# Antibody variants against a flagellar FlbD family protein

The target was a small flagellar FlbD family protein from Eubacteriales. Its site combined strands rich in lysine and arginine with a largely acidic loop and helix.

Target sequence: MVDFEIRKGEDFMIRVTGMDKKRFMLNADHIEKIEEMPETIITLTNGKKYIVLESIEDVRNSVLEYKHKIFTYDI

The binder was an antibody Fv, with heavy (HC) and light (LC) chains numbered sequentially rather than by an antibody convention.

Starting design: VH: EVQLVQSGAEVKKPGSSVKVSCKASGYTFTSHEMHWVRQAPGQGLEWIGEIYPNSGKANYNQKFKDRATLTVDKSTSTAYMELSSLRSEDTAVYYCARMTEDYGPLVGLDIWGQGTLVTVSS VL: DIQMTQSPSSVSASVGDRVTITCKASQGIGNNLAWYQQKPGKSPKLLIYAGGILQSGVPSRFSDSGSGTDFTLTISSLQPEDFATYFCQQGYILELTFGGGTKVEIK

In silico complex, binder last:
């Protein structure tokens, strides 16, 4: 009993903080892998890498919370 | 409704510590950064730091790095700010404030607690 | 860190006046700026953020403009409930910083 449809093709962004303390957004659909070594490194599907201050757990949580929102559609 | 409810006013002596609580309700606690901001009487707003409630990882204003500690208790949806080695210039109203979780924006503290007055006097 | 310089520090105005408040960042921040209203004895209230997103319940007489380093908040027709102190805040670079505030007073 789902009250909404998942909007197809919409890019969804997560907020991260780079090593220079600048904040920016990444398209979560383009994340290929995330690792801690010891900083969190996000590798995109196009091969680009970003080192961020957020923990791997926080990055993962941002992606999951976003996907939860689109499935439950808050008005 | 979304609410942030803070602990009551405190009177402290110089050199002591204070721990202010901020209980969240009406939203998923782990989905929003929690920020702490203070305002000395008649003054502007000063950012103390932020915490990611899911991991407990915090980032601090360098001015407070050695004296402030931000923590959370996920089981009670409560954030805490502890400030040690208090001085008279730490007299201020301390606020917790939630960051928006909306995709796109990097800024916006959309819900604020009512504030906690901390008075430091001999 | 980024310094936020607000001007003027205060303005006296009448109901119906157009009021403009400026905020300057010490370096470029894109559109990553928020405006807050604070009435005496109350917590700040978010008005506008991220290049013109109006917070729910905020009247349309509030608007902002600018990007990069120079930003303005405009109240197109001042109302009695708008007498308050206004703060800008940048969210681009840690440590997050606020402007010094602009007090809007009744003439």
């Amino acid at each position: 009993m789902v009250d909404f449809e998942i909007r197809k093709g919409e890019d969804f962004m997560i907020r991260v903080t780079g090593m220079d303390k600048k904040r920016f957004m990444l398209n979560a659909d383009h994340i290929e892998k995330i690792e801690e070594m010891p900083e969190t490194i996000i590798t995109l599907t196009n091969g680009k890498k970003y080192i961020v201050l957020e923990s791997i757990e926080d990055v993962r949580n941002s992606v999951l919370e976003y996907k939860h929102k689109i499935f439950t559609y808050d008005i | 409704e979304v609410q942030l409810v803070q602990s009551g006013a405190e009177v402290k002596k110089p050199g002591s510590s204070v721990k202010v609580s901020c209980k969240a309700s009406g939203y998923t606690f782990t989905s929003h950064e929690m920020h702490w901001v203070r305002q000395a009487p008649g003054q502007g707003l000063e950012w103390i730091g932020e915490i990611y409630p899911n991991s407990g990882k915090a980032n601090y204003n360098q001015k407070f790095k050695d004296r402030a500690t931000l923590t959370v208790d996920k089981s009670t949806s409560t954030a805490y700010m502890e400030l040690s080695s208090l001085r008279s210039e730490d007299t201020a109203v301390y606020y917790c404030a939630r960051m928006t979780e909306d995709y796109g924006p990097l800024v916006g503290l959309d819900i604020w607690g009512q504030g906690t007055l901390v008075t430091v006097s001999s | 860190d980024i310094q936020m310089t607000q001007s003027p520090s205060s303005v006296s105005a009448s109901v119906g006046d157009r009021v403009t408040i400026t905020c300057k960042a010490s370096q470029g921040i894109g559109n990553n700026l928020a405006w807050y209203q604070q009435k005496p004895g109350k917590s700040p209230k978010l008005l506008i953020y991220a290049g013109g997103i109006l917070q729910s319940g905020v009247p349309s007489r509030f608007s902002d403009s600018g990007s990069g380093t120079d930003f303005t908040l405009t109240i197109s027709s001042l109302q009695p409930e708008d007498f308050a102190t206004y703060f800008c805040q940048q969210g681009y670079i840690l440590e997050l910083t606020f402007g010094g505030g602009t007090k809007v007073e009744i003439k």

At the start, CDR-H1 and CDR-H2 lay along target residues L53 to E65, CDR-H3 reached target R15, Y66 and K69, and CDR-L3 paired with the target strand from K21 to R23. Every structure, gain, loss and neutral result below was computed rather than measured. Each round was compared with the working design, the best variant up to that point.

## 1. HC K57D

HC K57D, in CDR-H2, was predicted to be strongly deleterious. The lysine had hydrogen-bonded to the backbone of target L53, but the mutant could not be placed reliably on the target, leaving its contacts unknown. A negative charge near target E54 and D58 plausibly caused repulsion. The starting sequence remained the working design.

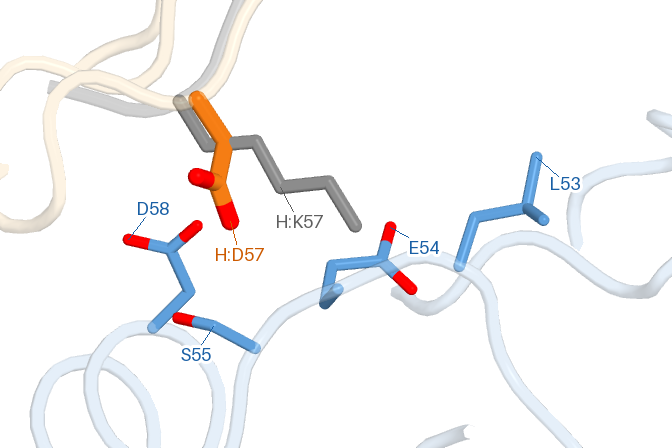
HC K57D is shown with target L53, E54, S55 and D58, with the old side chain gray, the new one orange and the target residues blue. Each close-up shows one of several predicted models, with close polar atoms joined by dashes; some don't hold up in repeat predictions, and the text doesn't count them.

## 2. HC K57Q

With HC K57Q, the modelled interaction was essentially unchanged. Glutamine preserved the hydrogen bond to the backbone of target L53 and also reached that of target S55. Read alongside the aspartate result, this suggested that a hydrogen-bond donor suited the position and that positive charge was optional. Lysine was retained.

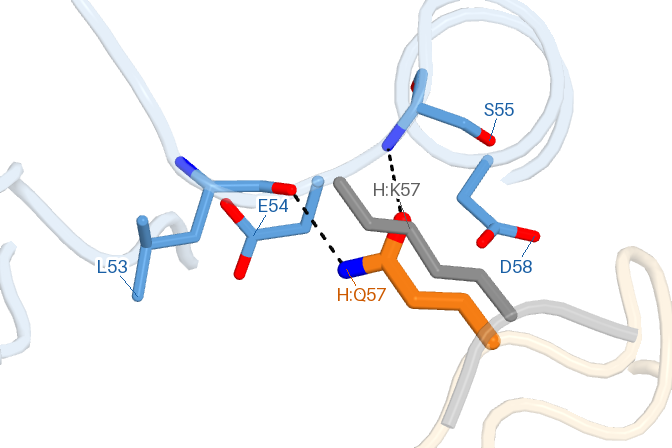
HC K57Q is shown beside target L53, E54, S55 and D58.

## 3. LC I93T

LC I93T, in CDR-L3, made the modelled interaction stronger. Isoleucine had rested against target K21 and K22, whereas threonine bonded to target R23 through its backbone. HC D102 and HC L106 gained contacts with target R15, and HC V107 with target R23, although HC E33 and HC Y52 released target R23 and LC L94 left target T17. The benefit may have come from this wider resettling around the arginines. The mutation entered the working design.

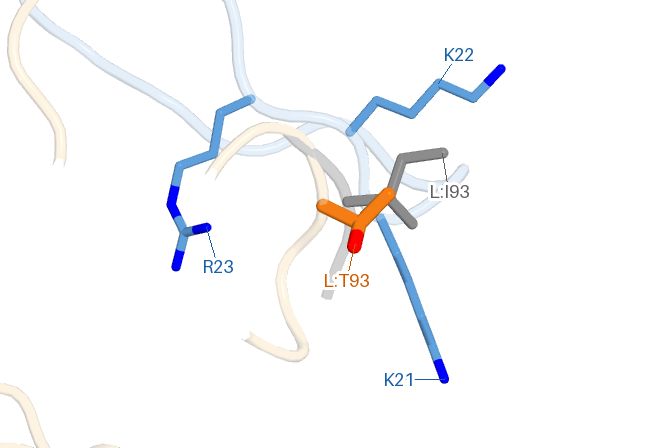
LC I93T appears with target K21, K22 and R23.

## 4. HC D102Y

The CDR-H3 mutation HC D102Y was predicted to be beneficial. Aspartate had hydrogen-bonded to target S62, but its charge sat close to that of target E65. Tyrosine gave up that bond while still lying against target S62 and pairing with the backbone of target R15. HC N54 and HC S55 also gained packing against target E57. Relief of repulsion beside the acidic helix was a likely explanation, and the mutation was carried forward.

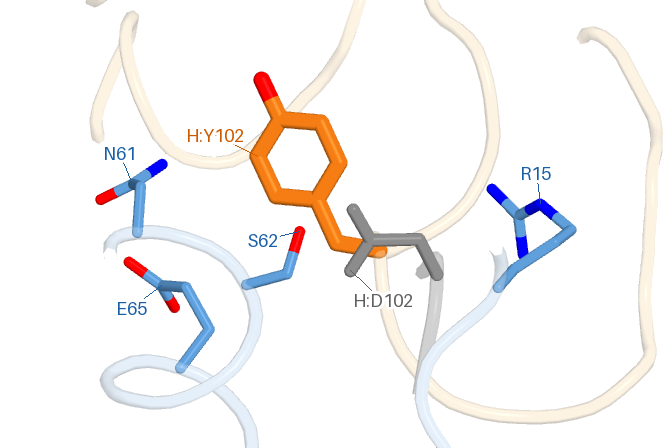
HC D102Y is drawn with target R15, N61, S62 and E65.

## 5. HC E33D

The modelled interaction got weaker with HC E33D, in CDR-H1. In this background neither glutamate nor aspartate held a persistent target contact, so direct contacts did not explain the result. Elsewhere, HC S55 lost its packing against target E57, hinting at an indirect effect of the shorter side chain. Glutamate stayed.

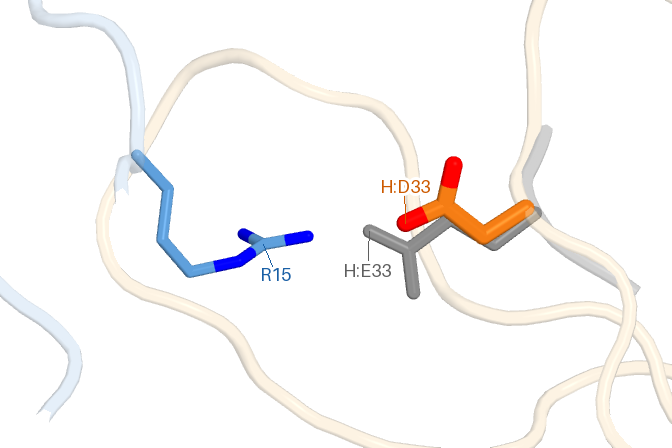
HC E33D is shown with target R15.

## 6. LC L94Y

LC L94Y, in CDR-L3, made the modelled interaction much weaker. Tyrosine kept leucine's backbone pairing and packing with target K21 and reached target L53, but the backbone bond to target R23 disappeared. HC S55, G104 and V107 also lost contacts, and new salt bridges from HC E33 and LC E95 did not compensate. The larger ring probably disturbed the seating of neighbouring loops, and leucine was kept.

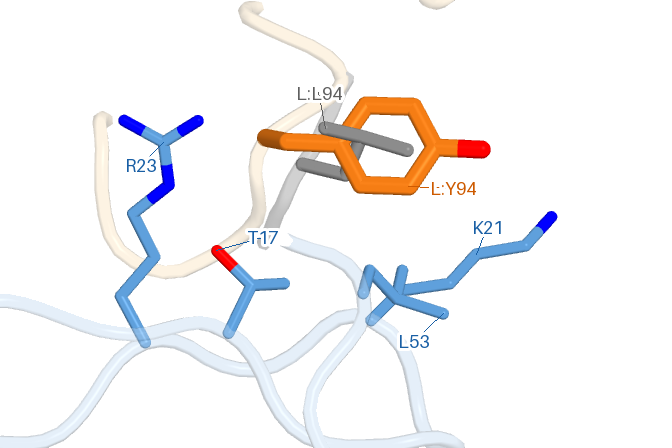
LC L94Y appears among target T17, K21, R23 and L53.

## 7. HC M99I

HC M99I, at the base of CDR-H3, was predicted to be deleterious. Methionine had only grazed target R15 and R23, and isoleucine grazed just the former. Further along the loop, HC G104 and L106 lost their backbone bonds to target R15, although HC E101 gained a salt bridge to target K69. Branching near the backbone may have altered the loop's shape. The mutation was dropped.

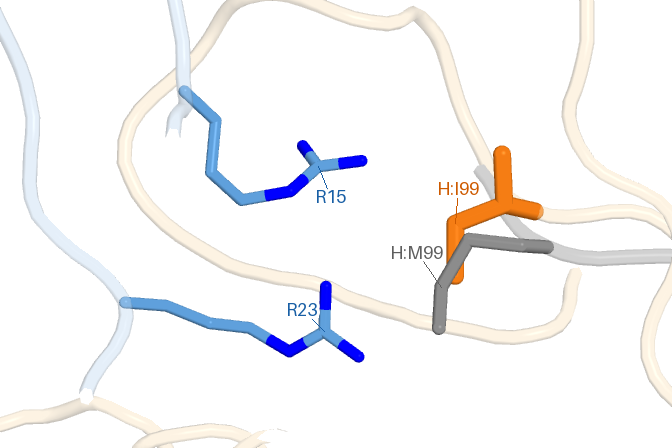
HC M99I is drawn with target R15 and R23.

## 8. HC G104W

Despite its added bulk, HC G104W in CDR-H3 was predicted to be neutral. Tryptophan kept glycine's backbone bond to target R15 but lost the pairing with target M13. HC P105 came to rest on target M25, while HC L106 lost its bond to target R15 and HC V107 withdrew from target R15 and R23. Gains and losses apparently cancelled, and tryptophan was not adopted.

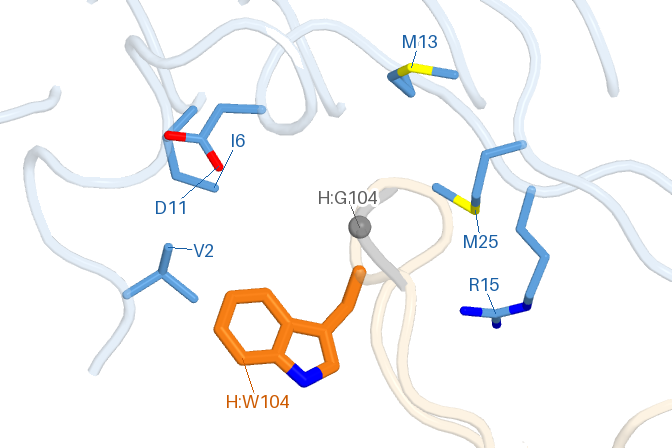
HC G104W is shown with target V2, I6, D11, M13, R15 and M25.

## 9. HC E101D

HC E101D, also in CDR-H3, left the modelled interaction about the same. Either residue bonded to target R15 through its backbone, which probably explained why shortening the acidic side chain mattered little. The working design kept glutamate.

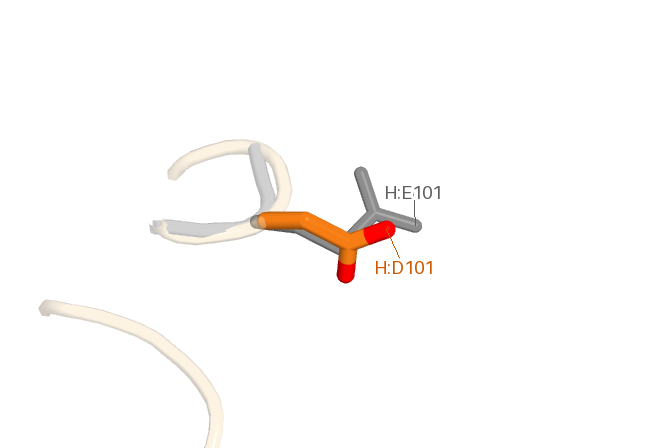
HC E101D is shown with no target residue close enough to draw.

## 10. HC Y52P

The prediction for HC Y52P, in CDR-H2, was strongly deleterious. Tyrosine had hydrogen-bonded to target E54 and lain against target E54 and D58, while proline scarcely reached the latter. Despite some new contacts nearby, the salt bridge from HC E50 to target R23 vanished, as did hydrogen bonds from HC T30 to target N61 and HC N54 to target E57. Removing the ring and constraining the backbone probably both contributed. Tyrosine stayed.

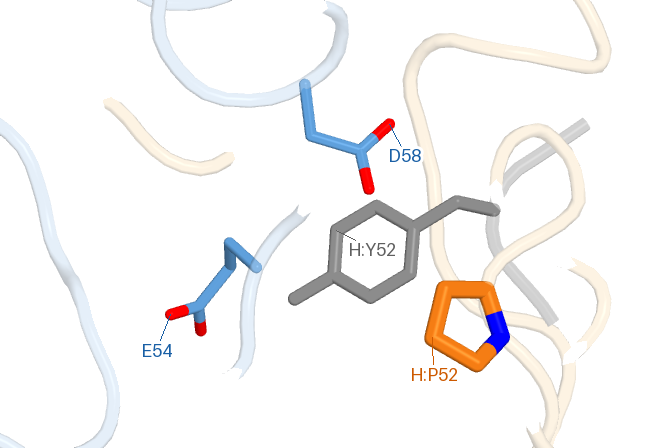
HC Y52P appears beside target E54 and D58.

## 11. HC G104S

With HC G104S, the modelled interaction got stronger. Like tryptophan, serine kept the backbone bond to target R15, lost the pairing with target M13 and brought HC P105 against target M25. Unlike tryptophan, it preserved the contacts of HC L106 with target R15 and HC V107 with target R23. Target R15 lost its packing with HC V107 but gained a salt bridge from HC E33 and a hydrogen bond from HC T100. A small side chain seemingly let the loop adjust while keeping its hold on the arginines. Serine joined the working design.

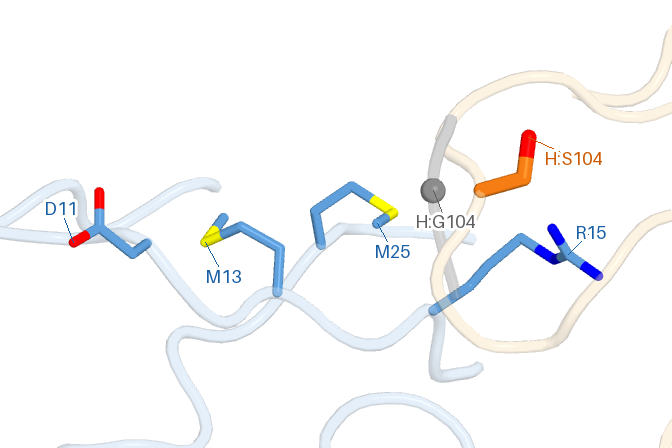
HC G104S is drawn with target D11, M13, R15 and M25.

## 12. HC E101P

HC E101P was predicted to be neutral. The backbone bond to target R15 survived, consistent with proline retaining a carbonyl that can accept a hydrogen bond. As with aspartate, the side chain seemed to matter little here. The mutation was not carried forward.

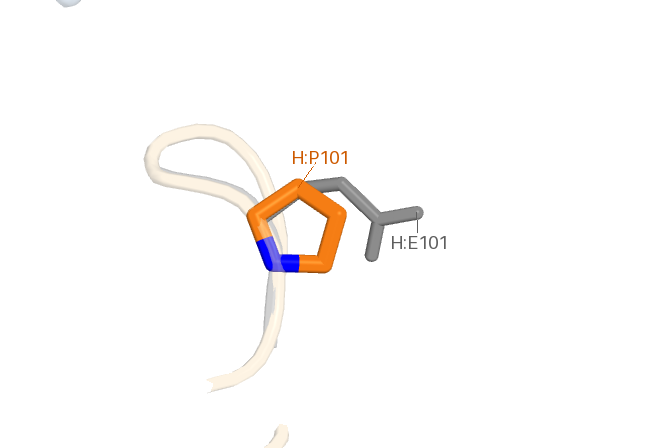
HC E101P appears without target residues, none being near enough to draw.

## 13. LC Y92V

The modelled interaction held steady with LC Y92V, in CDR-L3. Valine, like tyrosine, leaned on target K22 and paired with the backbone of target R23. The aromatic ring therefore appeared dispensable, though the working design kept it.

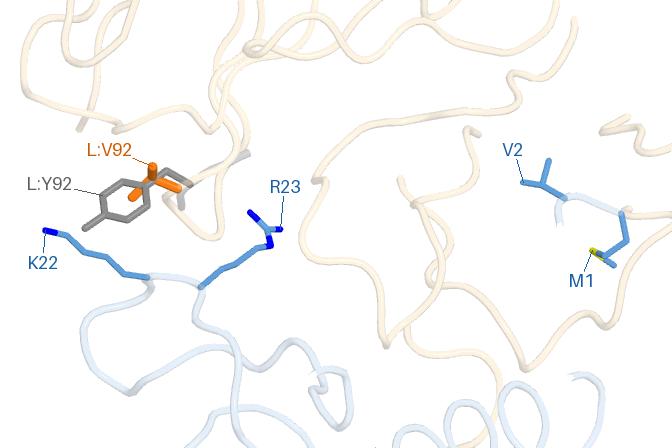
LC Y92V is shown with target M1, V2, K22 and R23.

## 14. LC T93Y

LC T93Y had a neutral predicted effect. Tyrosine kept the backbone bond to target R23 and lay against target K21 and K22, as the original isoleucine had. Threonine's earlier advantage was thus unlikely to have come simply from smaller size. The backbone bond, shared by threonine and tyrosine but absent with isoleucine, fitted the results better. Threonine remained.

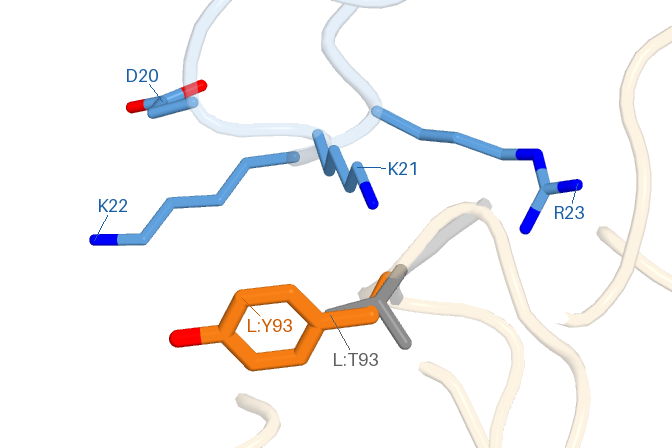
LC T93Y appears alongside target D20, K21, K22 and R23.

## 15. HC Y103R

HC Y103R, in CDR-H3, weakened the modelled interaction. Tyrosine had spread across target E65, Y66 and K69 on the helix. Arginine touched only target K69, bringing positive charges together. HC E101 gained a salt bridge to that lysine, but HC E33 lost its bridge to target R15 and sat near acidic target E54. Reduced packing and repulsion were the likely costs, and tyrosine was retained.

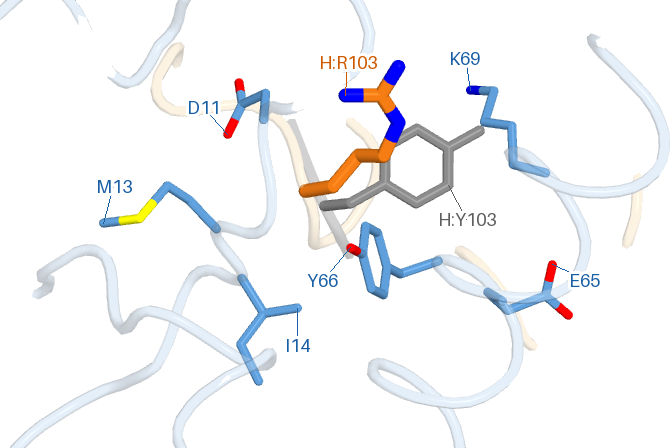
HC Y103R is drawn with target residues including E65, Y66 and K69.

## 16. HC L106P

HC L106P, further along CDR-H3, was predicted to be deleterious. Leucine's backbone had hydrogen-bonded to target R15, whereas proline only brushed it, and HC T100 also lost a hydrogen bond to that arginine. In contrast to HC position 101, this position apparently could not hold proline while keeping its bonding geometry. Leucine stayed.

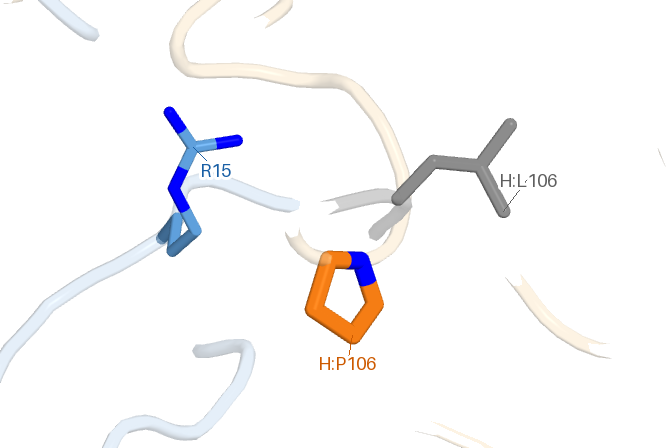
HC L106P is shown next to target R15.

## 17. HC S55R

The modelled interaction got weaker with HC S55R, in CDR-H2. Serine had nestled against target E57 and bonded to target D58 through both backbone and side chain. Arginine instead formed salt bridges with target E36 and E57 and touched target S55. Meanwhile HC E33 switched from target R15 to R23, HC E50 lost its bridge to target R23, and HC T30 released target N61. Complementary charge seemingly could not replace the close fit of serine, which was kept.

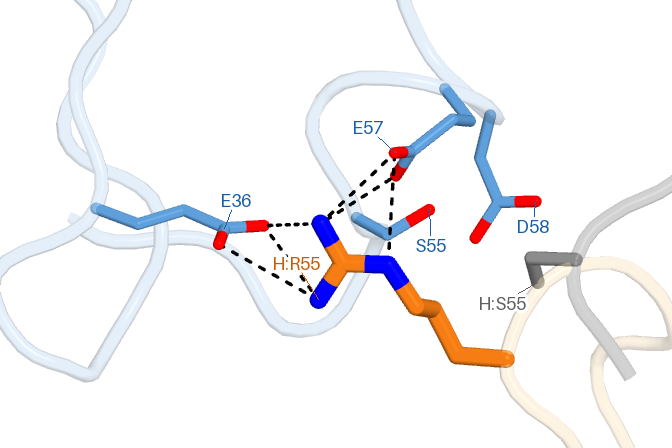
HC S55R appears with target E36, S55, E57 and D58.

## 18. LC G28L

LC G28L, in CDR-L1, was predicted to be neutral. Neither glycine nor leucine made lasting contact with the target, so the added hydrophobic surface presumably had no partner. The working design was unchanged.

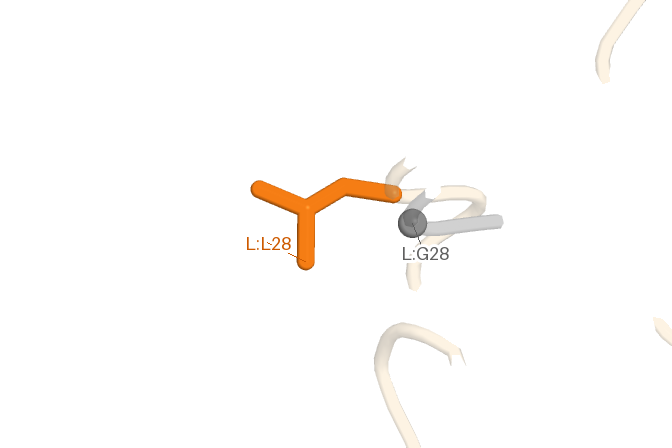
HC and target residues aside, this close-up shows LC G28L, with no target residue near enough to draw.

## The final design and what the target favored

The best design carried LC I93T + HC D102Y + HC G104S. Its modelled interaction was much stronger than that of the start, and its interface was predicted with moderate confidence.

Final design: VH: EVQLVQSGAEVKKPGSSVKVSCKASGYTFTSHEMHWVRQAPGQGLEWIGEIYPNSGKANYNQKFKDRATLTVDKSTSTAYMELSSLRSEDTAVYYCARMTEYYSPLVGLDIWGQGTLVTVSS VL: DIQMTQSPSSVSASVGDRVTITCKASQGIGNNLAWYQQKPGKSPKLLIYAGGILQSGVPSRFSDSGSGTDFTLTISSLQPEDFATYFCQQGYTLELTFGGGTKVEIK

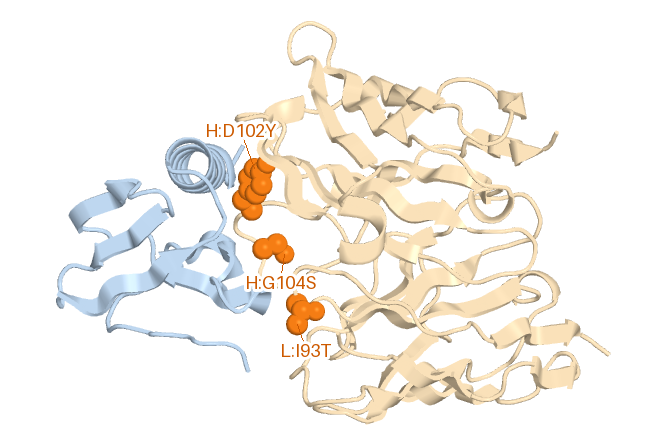
The whole final complex is shown with the target pale blue, the binder pale orange and the side chains that differ from the start as orange spheres.

On the basic strands, the predictions favored surrounding target R15 and R23 with backbone hydrogen bonds from CDR-H3 and CDR-L3, supported by salt bridges from HC E33 and E50. Loop shape seemed central here. The preferred residues were methionine at HC 99, a small serine at HC 104, leucine at HC 106 and LC 94, and threonine or tyrosine at LC 93.

Along the acidic loop and helix, the predictions favored uncharged rings and hydrogen-bond donors: tyrosine at HC 52, 102 and 103, compact serine at HC 55, and lysine or glutamine at HC 57. HC T30, S31 and N54 also bonded to this surface but were not varied. HC 101, LC 92 and LC 28 tolerated the replacements tried, without gain.

The predictions argued against aspartate at HC 33, 57 or 102, arginine at HC 55 or 103, proline at HC 52 or 106, isoleucine at HC 99, and a bulky tyrosine at LC 94. New salt bridges did not rescue variants that disturbed the existing backbone bonds and close packing.